Designing a minibinder against HypC

Our target was HypC from Bacillota, a small protein that helps hydrogenases mature. The site on it combined a helical stretch rich in leucine and glutamate with neighbouring strands and loops, offering both hydrophobic and charged surface.

Here is the target sequence we used: MCLAIPGTITAIEQEEAVVDYGGTTRRASIRLLPDSTIGDTVLVHAGFVIQKLDPESGAELEALLKEIESL

We began from this largely helical minibinder of 84 residues: SSLASELAANLSPEQKKKVIDFLQKKAKENGAEDLAKTLAKVKKEGFEAAEEELIDLGAKYYKKGNRKIWLYITSIIIIFHPAQ

In silico complex, binder last:
């Protein structure tokens, strides 16, 4: 189950980010968003960074998922 | 957020097939024949067999600036790659 709490990238080694959630960290691959950098606020799903927090990207993904839900 | 969680938890195999057919049609309409071929592989061999290809295609289309195809791929990852 995806938890939609944003985290902050504090380190990147090769294709893996360390994402901080205010004292707890998790590792996530940046293969889907390869321009991710330290300081980015991101959403993580299933071990992947899937989104940088900007309003346009979030809205587009949500709209697509709503369309898929109605199939 | 909650929509992504519900999709990951609740789609039946039949609904997942409809999603792949829908996204394959969208890929073809937008000229992404490589994605359409990879989605055919998902239908024939399952998501796990095509997962690495999908991730690589996502990175490719992201670098090209093709947000539409990248979002299709991201939605597949969300739906078929359940949260741990």
């Amino acid at each position: 189950m995806c938890l939609a709490i944003p985290g902050t990238i504090t380190a990147i080694e090769q294709e893996e980010a360390v994402v901080d959630y205010g004292g707890t960290t998790r590792r996530a691959s940046i293969r889907l968003l390869p321009d991710s950098t330290i300081g980015d606020t991101v959403l993580v799903h299933a071990g992947f960074v899937i989104q940088k927090l900007d309003p346009e990207s979030g809205a587009e993904l949500e709209a697509l998922l709503k369309e898929i839900e109605s199939l | 957020s909650s929509l992504a969680s519900e999709l990951a938890a609740n789609l039946s195999p039949e609904q997942k097939k409809k999603v792949i057919d829908f996204l394959q049609k969208k890929a073809k309409e937008n000229g992404a024949e490589d994605l359409a071929k990879t989605l055919a592989k998902v239908k024939k061999e399952g998501f796990e067999a095509a997962e690495e290809e999908l991730i690589d295609l996502g990175a490719k289309y992201y670098k090209k600036g093709n947000r539409k195809i990248w979002l299709y791929i991201t939605s597949i990852i969300i739906i078929f790659h359940p949260a741990q």

Every structure and outcome here came from computational prediction, and no affinity was measured. Each round altered the best design so far, which I will call the reference.

1. Binding was evaluated first for Ser5Asp/Lys18Glu/Ala83Pro, which was predicted neither to help nor to hurt. In the binder's first helix, Ser5 had formed a hydrogen bond to the backbone of target Cys2, whereas aspartate only grazed target Met1 and His45. Position 18 stayed at the fringe of the interface, and Pro83, in the binder's tail, settled against target His45. A loss and a gain may have cancelled, and we kept the starting design.

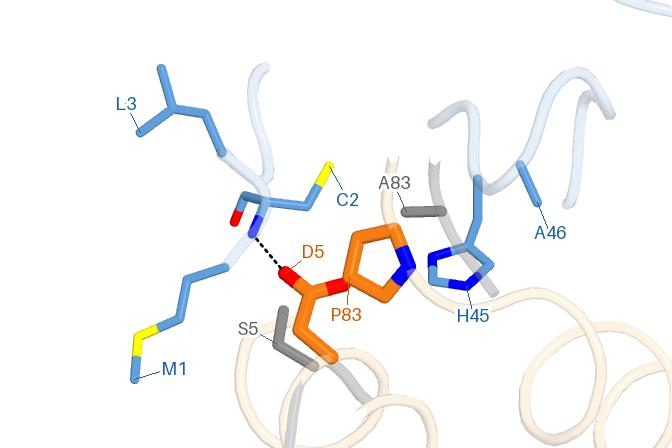
Ser5Asp and Ala83Pro near target Met1, Cys2 and His45, with old side chains in gray, new ones in orange and target residues in blue. The close-ups each come from a single predicted structure, whose polar contacts are dashed; the text follows the consensus of the predictions, so the two can differ.

2. Next we modelled Lys63Met, and it appeared to leave binding unaffected. Both side chains, in the binder's fourth helix, lay against target Pro34. Methionine could plausibly supply the same sort of surface as the hydrocarbon stem of lysine. The reference stayed as it was.

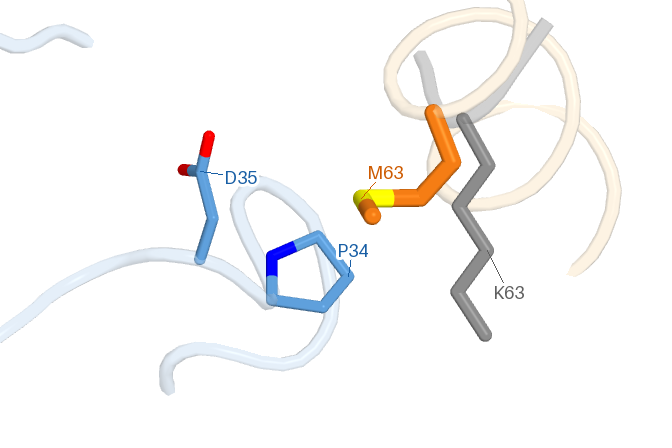
Lys63Met beside target Pro34 and Asp35.

3. Evaluating Trp70His suggested better binding to the target. Tryptophan, in the binder's fifth helix, had hydrogen-bonded to the backbone of target Leu32 and rested on target Leu33, and histidine did both with a smaller ring. Nearby, binder Leu71 reached target Leu64 as binder Ser75 drew away from it, and binder Arg67 lost its hydrogen bond to target Ser57. Perhaps the smaller ring let the helix seat more comfortably. We carried His70 forward.

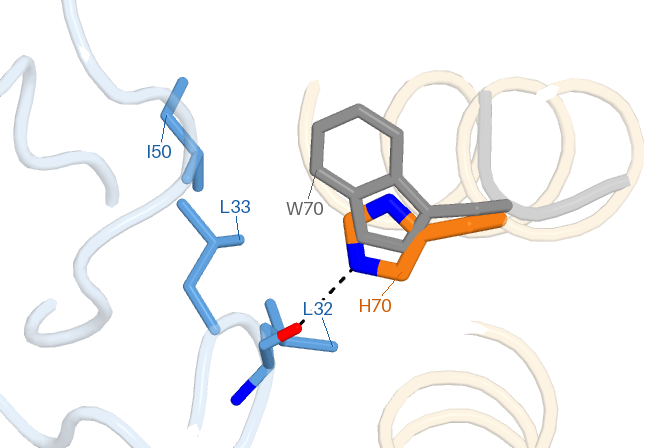
Trp70His with target Leu32, Leu33 and Ile50.

4. Relative to the reference, Glu6Arg greatly strengthened the predicted association. The glutamate in the binder's first helix had no lasting partner on the target, but arginine formed a salt bridge with target Glu69. Binder Ile55 also gained contact with target Leu32. The likely explanation was that a negative charge near an acidic target helix had become a complementary positive one. Arg6 joined His70 in the reference.

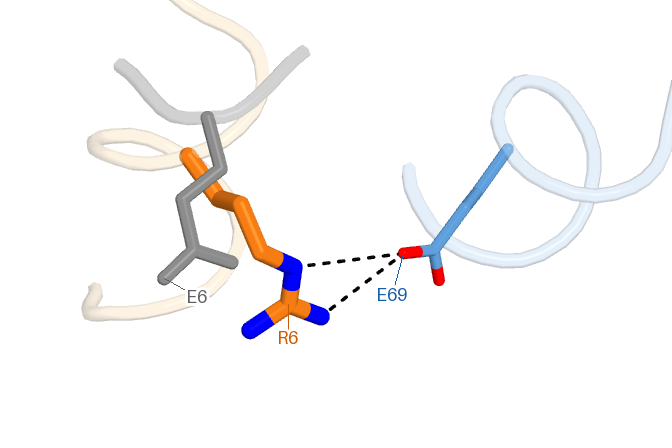
Glu6Arg and target Glu69.

5. Lys63Met, now placed in the binding region of this new reference, strongly disfavored binding in the prediction. Methionine again took over the contact with target Pro34. Elsewhere, binder Ile55 and His70 lost their packing against target Leu32 and Leu33 respectively, while contacts formed with target His45, Ser57 and Leu64. A looser hold on that target loop may have mattered, though position 63 itself offered no explanation. A change that was neutral in one background had proved costly in another, and we kept Lys63.

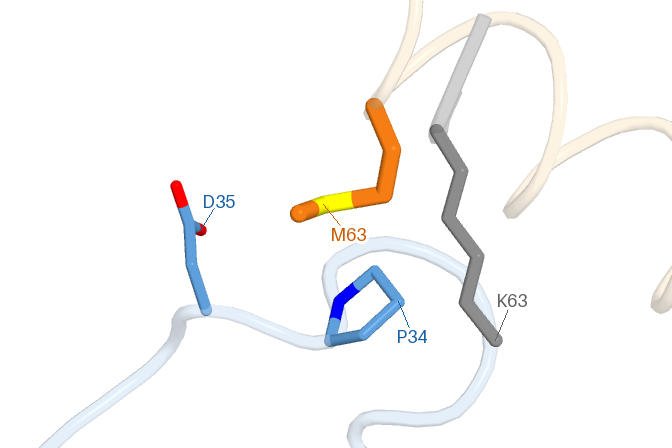
Lys63Met with target Pro34 and Asp35.

6. The next entry, Glu51Leu/His70Val/Leu71Ile, was a large predicted regression from the reference. Binder Val70 lost both the hydrogen bond to the backbone of target Leu32 and the contact with target Leu33. Binder Leu51 gave up a faint touch on target Phe48, while Ile71 kept leucine's partners. Valine is short and its side chain cannot hydrogen-bond, making it the natural suspect, but these changes were never separated. None was retained.

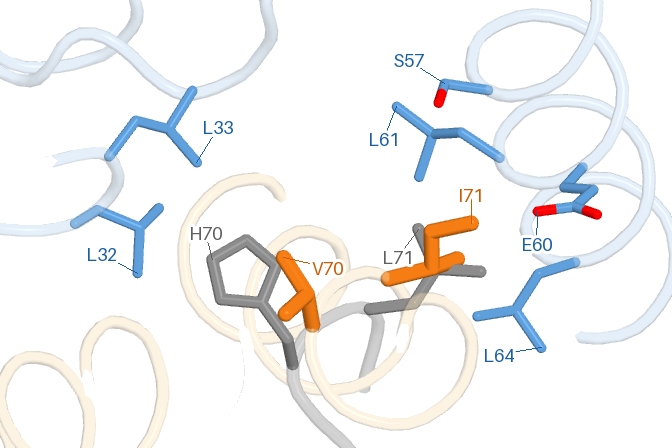
His70Val and Leu71Ile with target Leu32, Leu33, Glu60, Leu61 and Leu64.

7. Binding was then evaluated for Ala8Ser/Leu71Phe/Ile78Leu, which hurt it badly in the model. At binder position 71, leucine had lain across target Glu60, Leu61 and Leu64; phenylalanine sat against target Ser57 and Glu60, away from the leucines. Binder Leu78 preserved the backbone hydrogen bond to target His45 and the contact with Ile50, but let go of target Leu3 and Leu61. Binder position 8 lost only marginal contacts. The new shapes probably fitted the hydrophobic surface less well, and the reference stood.

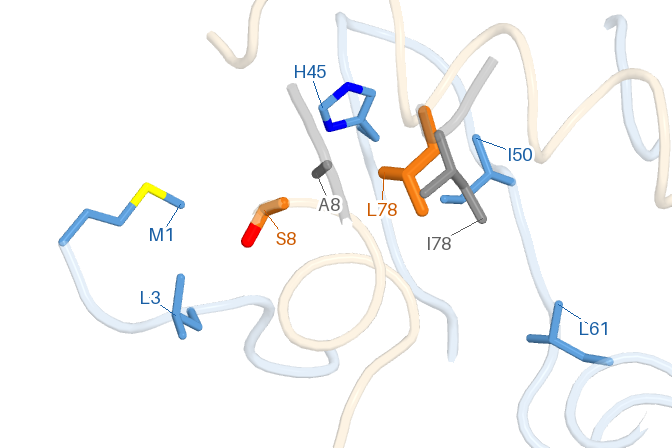
Ile78Leu and Ala8Ser with target Leu3, His45, Ile50 and Leu61.

8. Here we modelled Ile55Leu/Leu71Thr/Ala83Pro, and it appeared to impair binding severely. Binder Leu55 still met target Arg31, Leu32 and Phe48, binder Thr71 still met target Glu60, Leu61 and Leu64, and the proline made fuller contact with target His45. The contacts did not explain the decline, and we discarded the set.

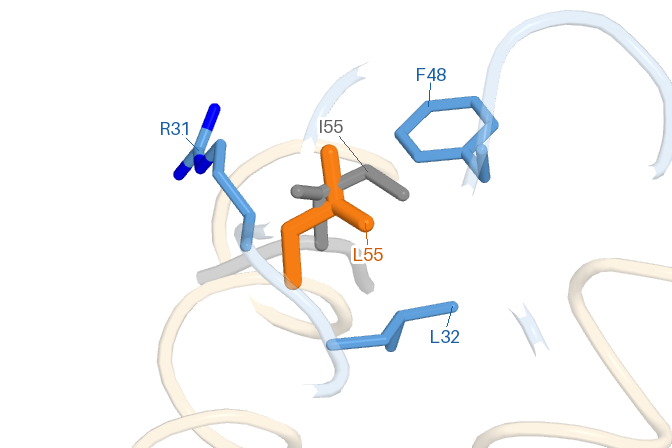
Ile55Leu among target Arg31, Leu32 and Phe48.

9. Evaluating Leu71Thr alone suggested essentially unchanged binding. Threonine, though smaller and more polar, kept the same partners on the target helix. That pointed to Ile55Leu, Ala83Pro or the combination as the trouble in the previous round. The reference kept its leucine.

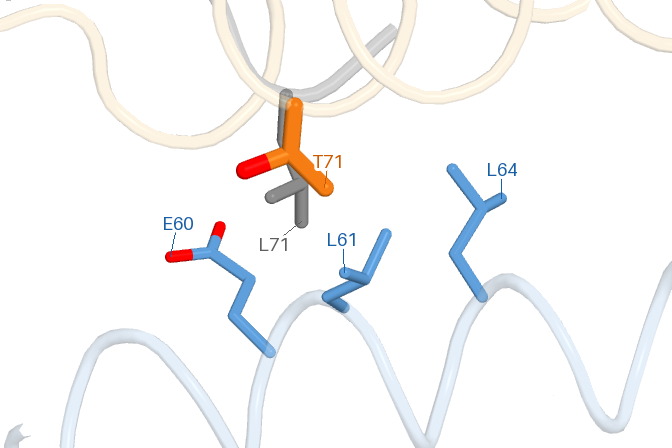
Leu71Thr against target Glu60, Leu61 and Leu64.

10. Compared with the reference, Ser75Ala did not appreciably alter the predicted association. The serine, in the binder's fifth helix, had skimmed target Leu64, Leu65 and Ile68, and alanine rested more firmly on Leu64. A methyl group suited these nonpolar neighbours but presumably added too little to matter, so Ser75 stayed.

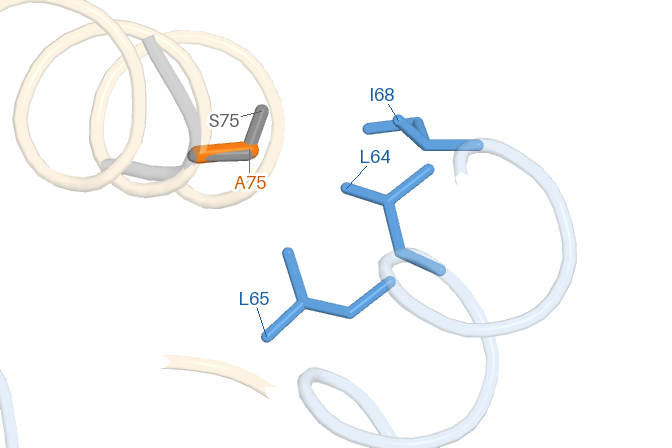
Ser75Ala facing target Leu64, Leu65 and Ile68.

11. Tyr62Ile, on the binding face of the binder's fourth helix, was predicted to disfavor binding. Tyrosine had stretched along target Leu33, Pro34 and Asp35 and hydrogen-bonded to that aspartate. Isoleucine kept the nonpolar partners but lost Asp35, and binder Ile55 slipped from target Leu32. This loop seemed to reward a long ring with a polar tip, and we retained Tyr62.

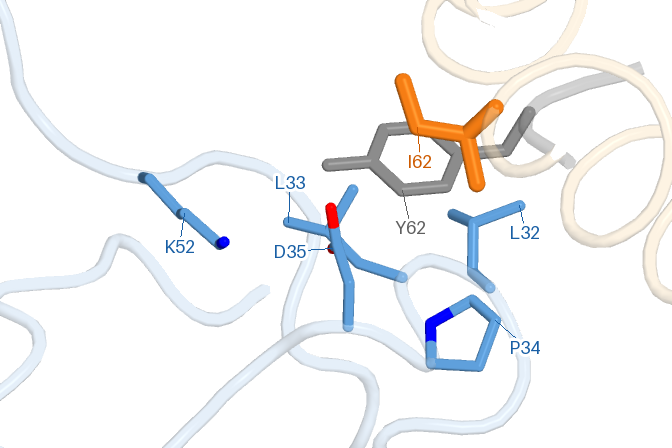
Tyr62Ile alongside target Leu33, Pro34 and Asp35.

12. Our next entry, Ser5Glu, came out level with the reference in predicted binding. Binder Ser5 by now only brushed target Leu3 and Ala4, and the longer glutamate lay against both. It found no salt bridge or hydrogen bond, which may be why the extra contact earned nothing. The reference was unchanged.

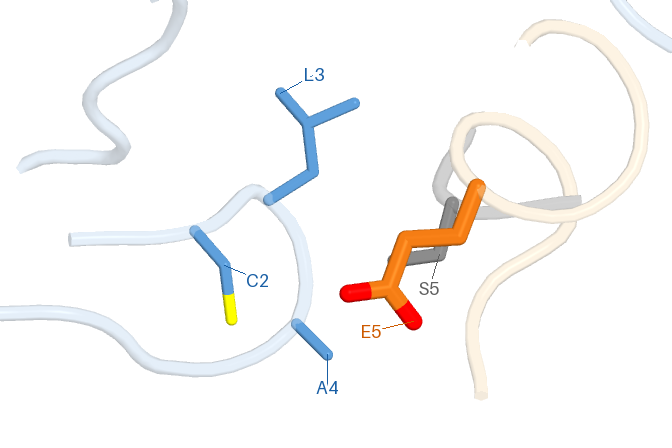
Ser5Glu near target Cys2, Leu3 and Ala4.

13. When binding was computed for Val19Ile, the change hurt. Both residues, in the binder's second helix, touched target Ile68, and contacts even appeared between binder Leu3 and target Glu69 and between binder Ile79 and target Leu65. The added carbon may have crowded a snug spot, but the contacts gave no clear reason. We kept Val19.

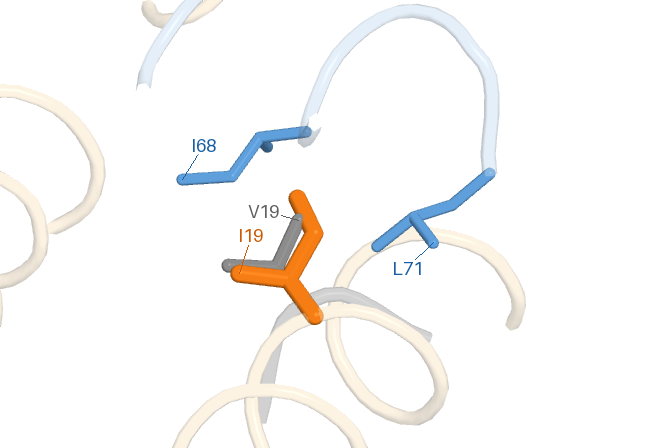
Val19Ile beside target Ile68 and Leu71.

14. We then modelled Ser5Phe/Glu51Lys/Ile73Met, which appeared to impair binding. Despite its size, binder Phe5 only grazed target Leu3. Binder positions 51 and 73 lost their light contacts with target Phe48 and Leu32 respectively, and binder Ile55 also parted from Leu32. Small losses may have accumulated, with no single change clearly responsible. We adopted none of them.

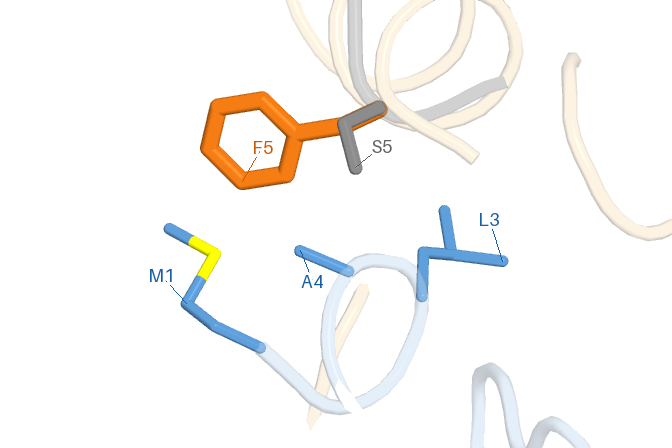
Ser5Phe near target Met1, Leu3 and Ala4.

15. Evaluating Arg6Lys/Ile55Leu/His81Arg suggested much poorer binding. Binder Lys6 maintained the salt bridge to target Glu69, and Leu55 kept isoleucine's partners. In the binder's tail, Arg81 traded a backbone hydrogen bond with target His45 for a bond to the backbone of target Ala46, and reached target Phe48. Binder His70 also lost its packing on target Leu33. Ile55Leu had now appeared in two steep declines, which raised suspicion without isolating it. The reference held.

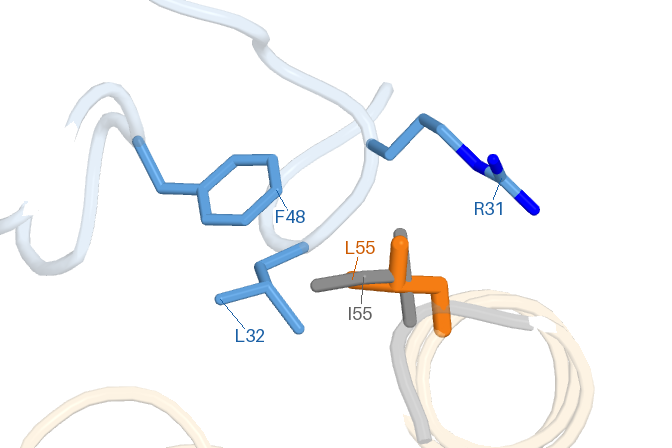
Ile55Leu with target Arg31, Leu32 and Phe48.

16. Relative to the reference, Ser5Glu/Ala59Gln/Ile79Leu strengthened the predicted association. In the binder's fourth helix, Ala59 had hardly reached target Arg31. Glutamine hydrogen-bonded to target Glu15 and the backbone of Arg31, while lying against Arg31 and Pro34. Binder Leu79 kept target Ile68 and added Leu65, and binder Glu5 again rested on target Leu3 and Ala4. Since Ser5Glu alone had been neutral, the gain plausibly came from one or both of the other changes. We carried all three forward.

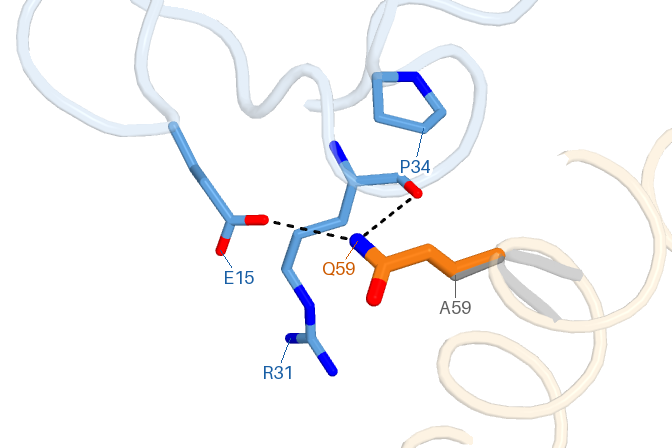
Ala59Gln with target Glu15, Arg31 and Pro34.

The best design overall therefore carried Ser5Glu/Glu6Arg/Ala59Gln/Trp70His/Ile79Leu. It was predicted to bind far better than the starting design, and its interface was modelled with confidence.

Here is its sequence: SSLAERLAANLSPEQKKKVIDFLQKKAKENGAEDLAKTLAKVKKEGFEAAEEELIDLGQKYYKKGNRKIHLYITSIIILFHPAQ

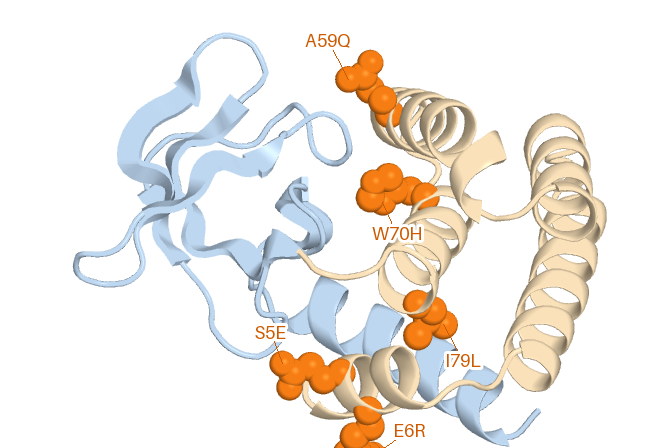
The whole final complex, with the target in pale blue, the binder in pale orange and the side chains that differ from the start as orange spheres.

So what did HypC want from a binder? Along the target's helix, the predictions favored positive charges around a hydrophobic centre. Binder Arg6, paired with target Glu69, gave the clearest single gain, and binder Arg67 bridged to target Glu56 and Glu60. The binder's Leu3, Leu7, Val19, Phe22, Leu71, Tyr72, Ile78 and Leu79 covered the nonpolar face formed by target Leu61, Leu64, Leu65 and Ile68. Binder position 71 tolerated threonine, and position 75 alanine.

At the target loop from Arg31 to Asp35, the predictions favored side chains that could both pack and hydrogen-bond: histidine at binder position 70, tyrosine at 62 and probably glutamine at 59. Binder Glu52 and Asp56 supplied negative partners for target Arg31, while binder Ile55 sat against target Leu32 and Phe48.

The predictions argued against isoleucine at binder positions 19 and 62, and against methionine at 63 once His70 and Arg6 were present. Combinations containing Val70, Phe71 with Leu78, or Leu55 also fared very poorly, although individual blame remained uncertain. Several of these looked like conservative changes, so on this surface the shape of a side chain seemed to matter along with its hydrophobicity.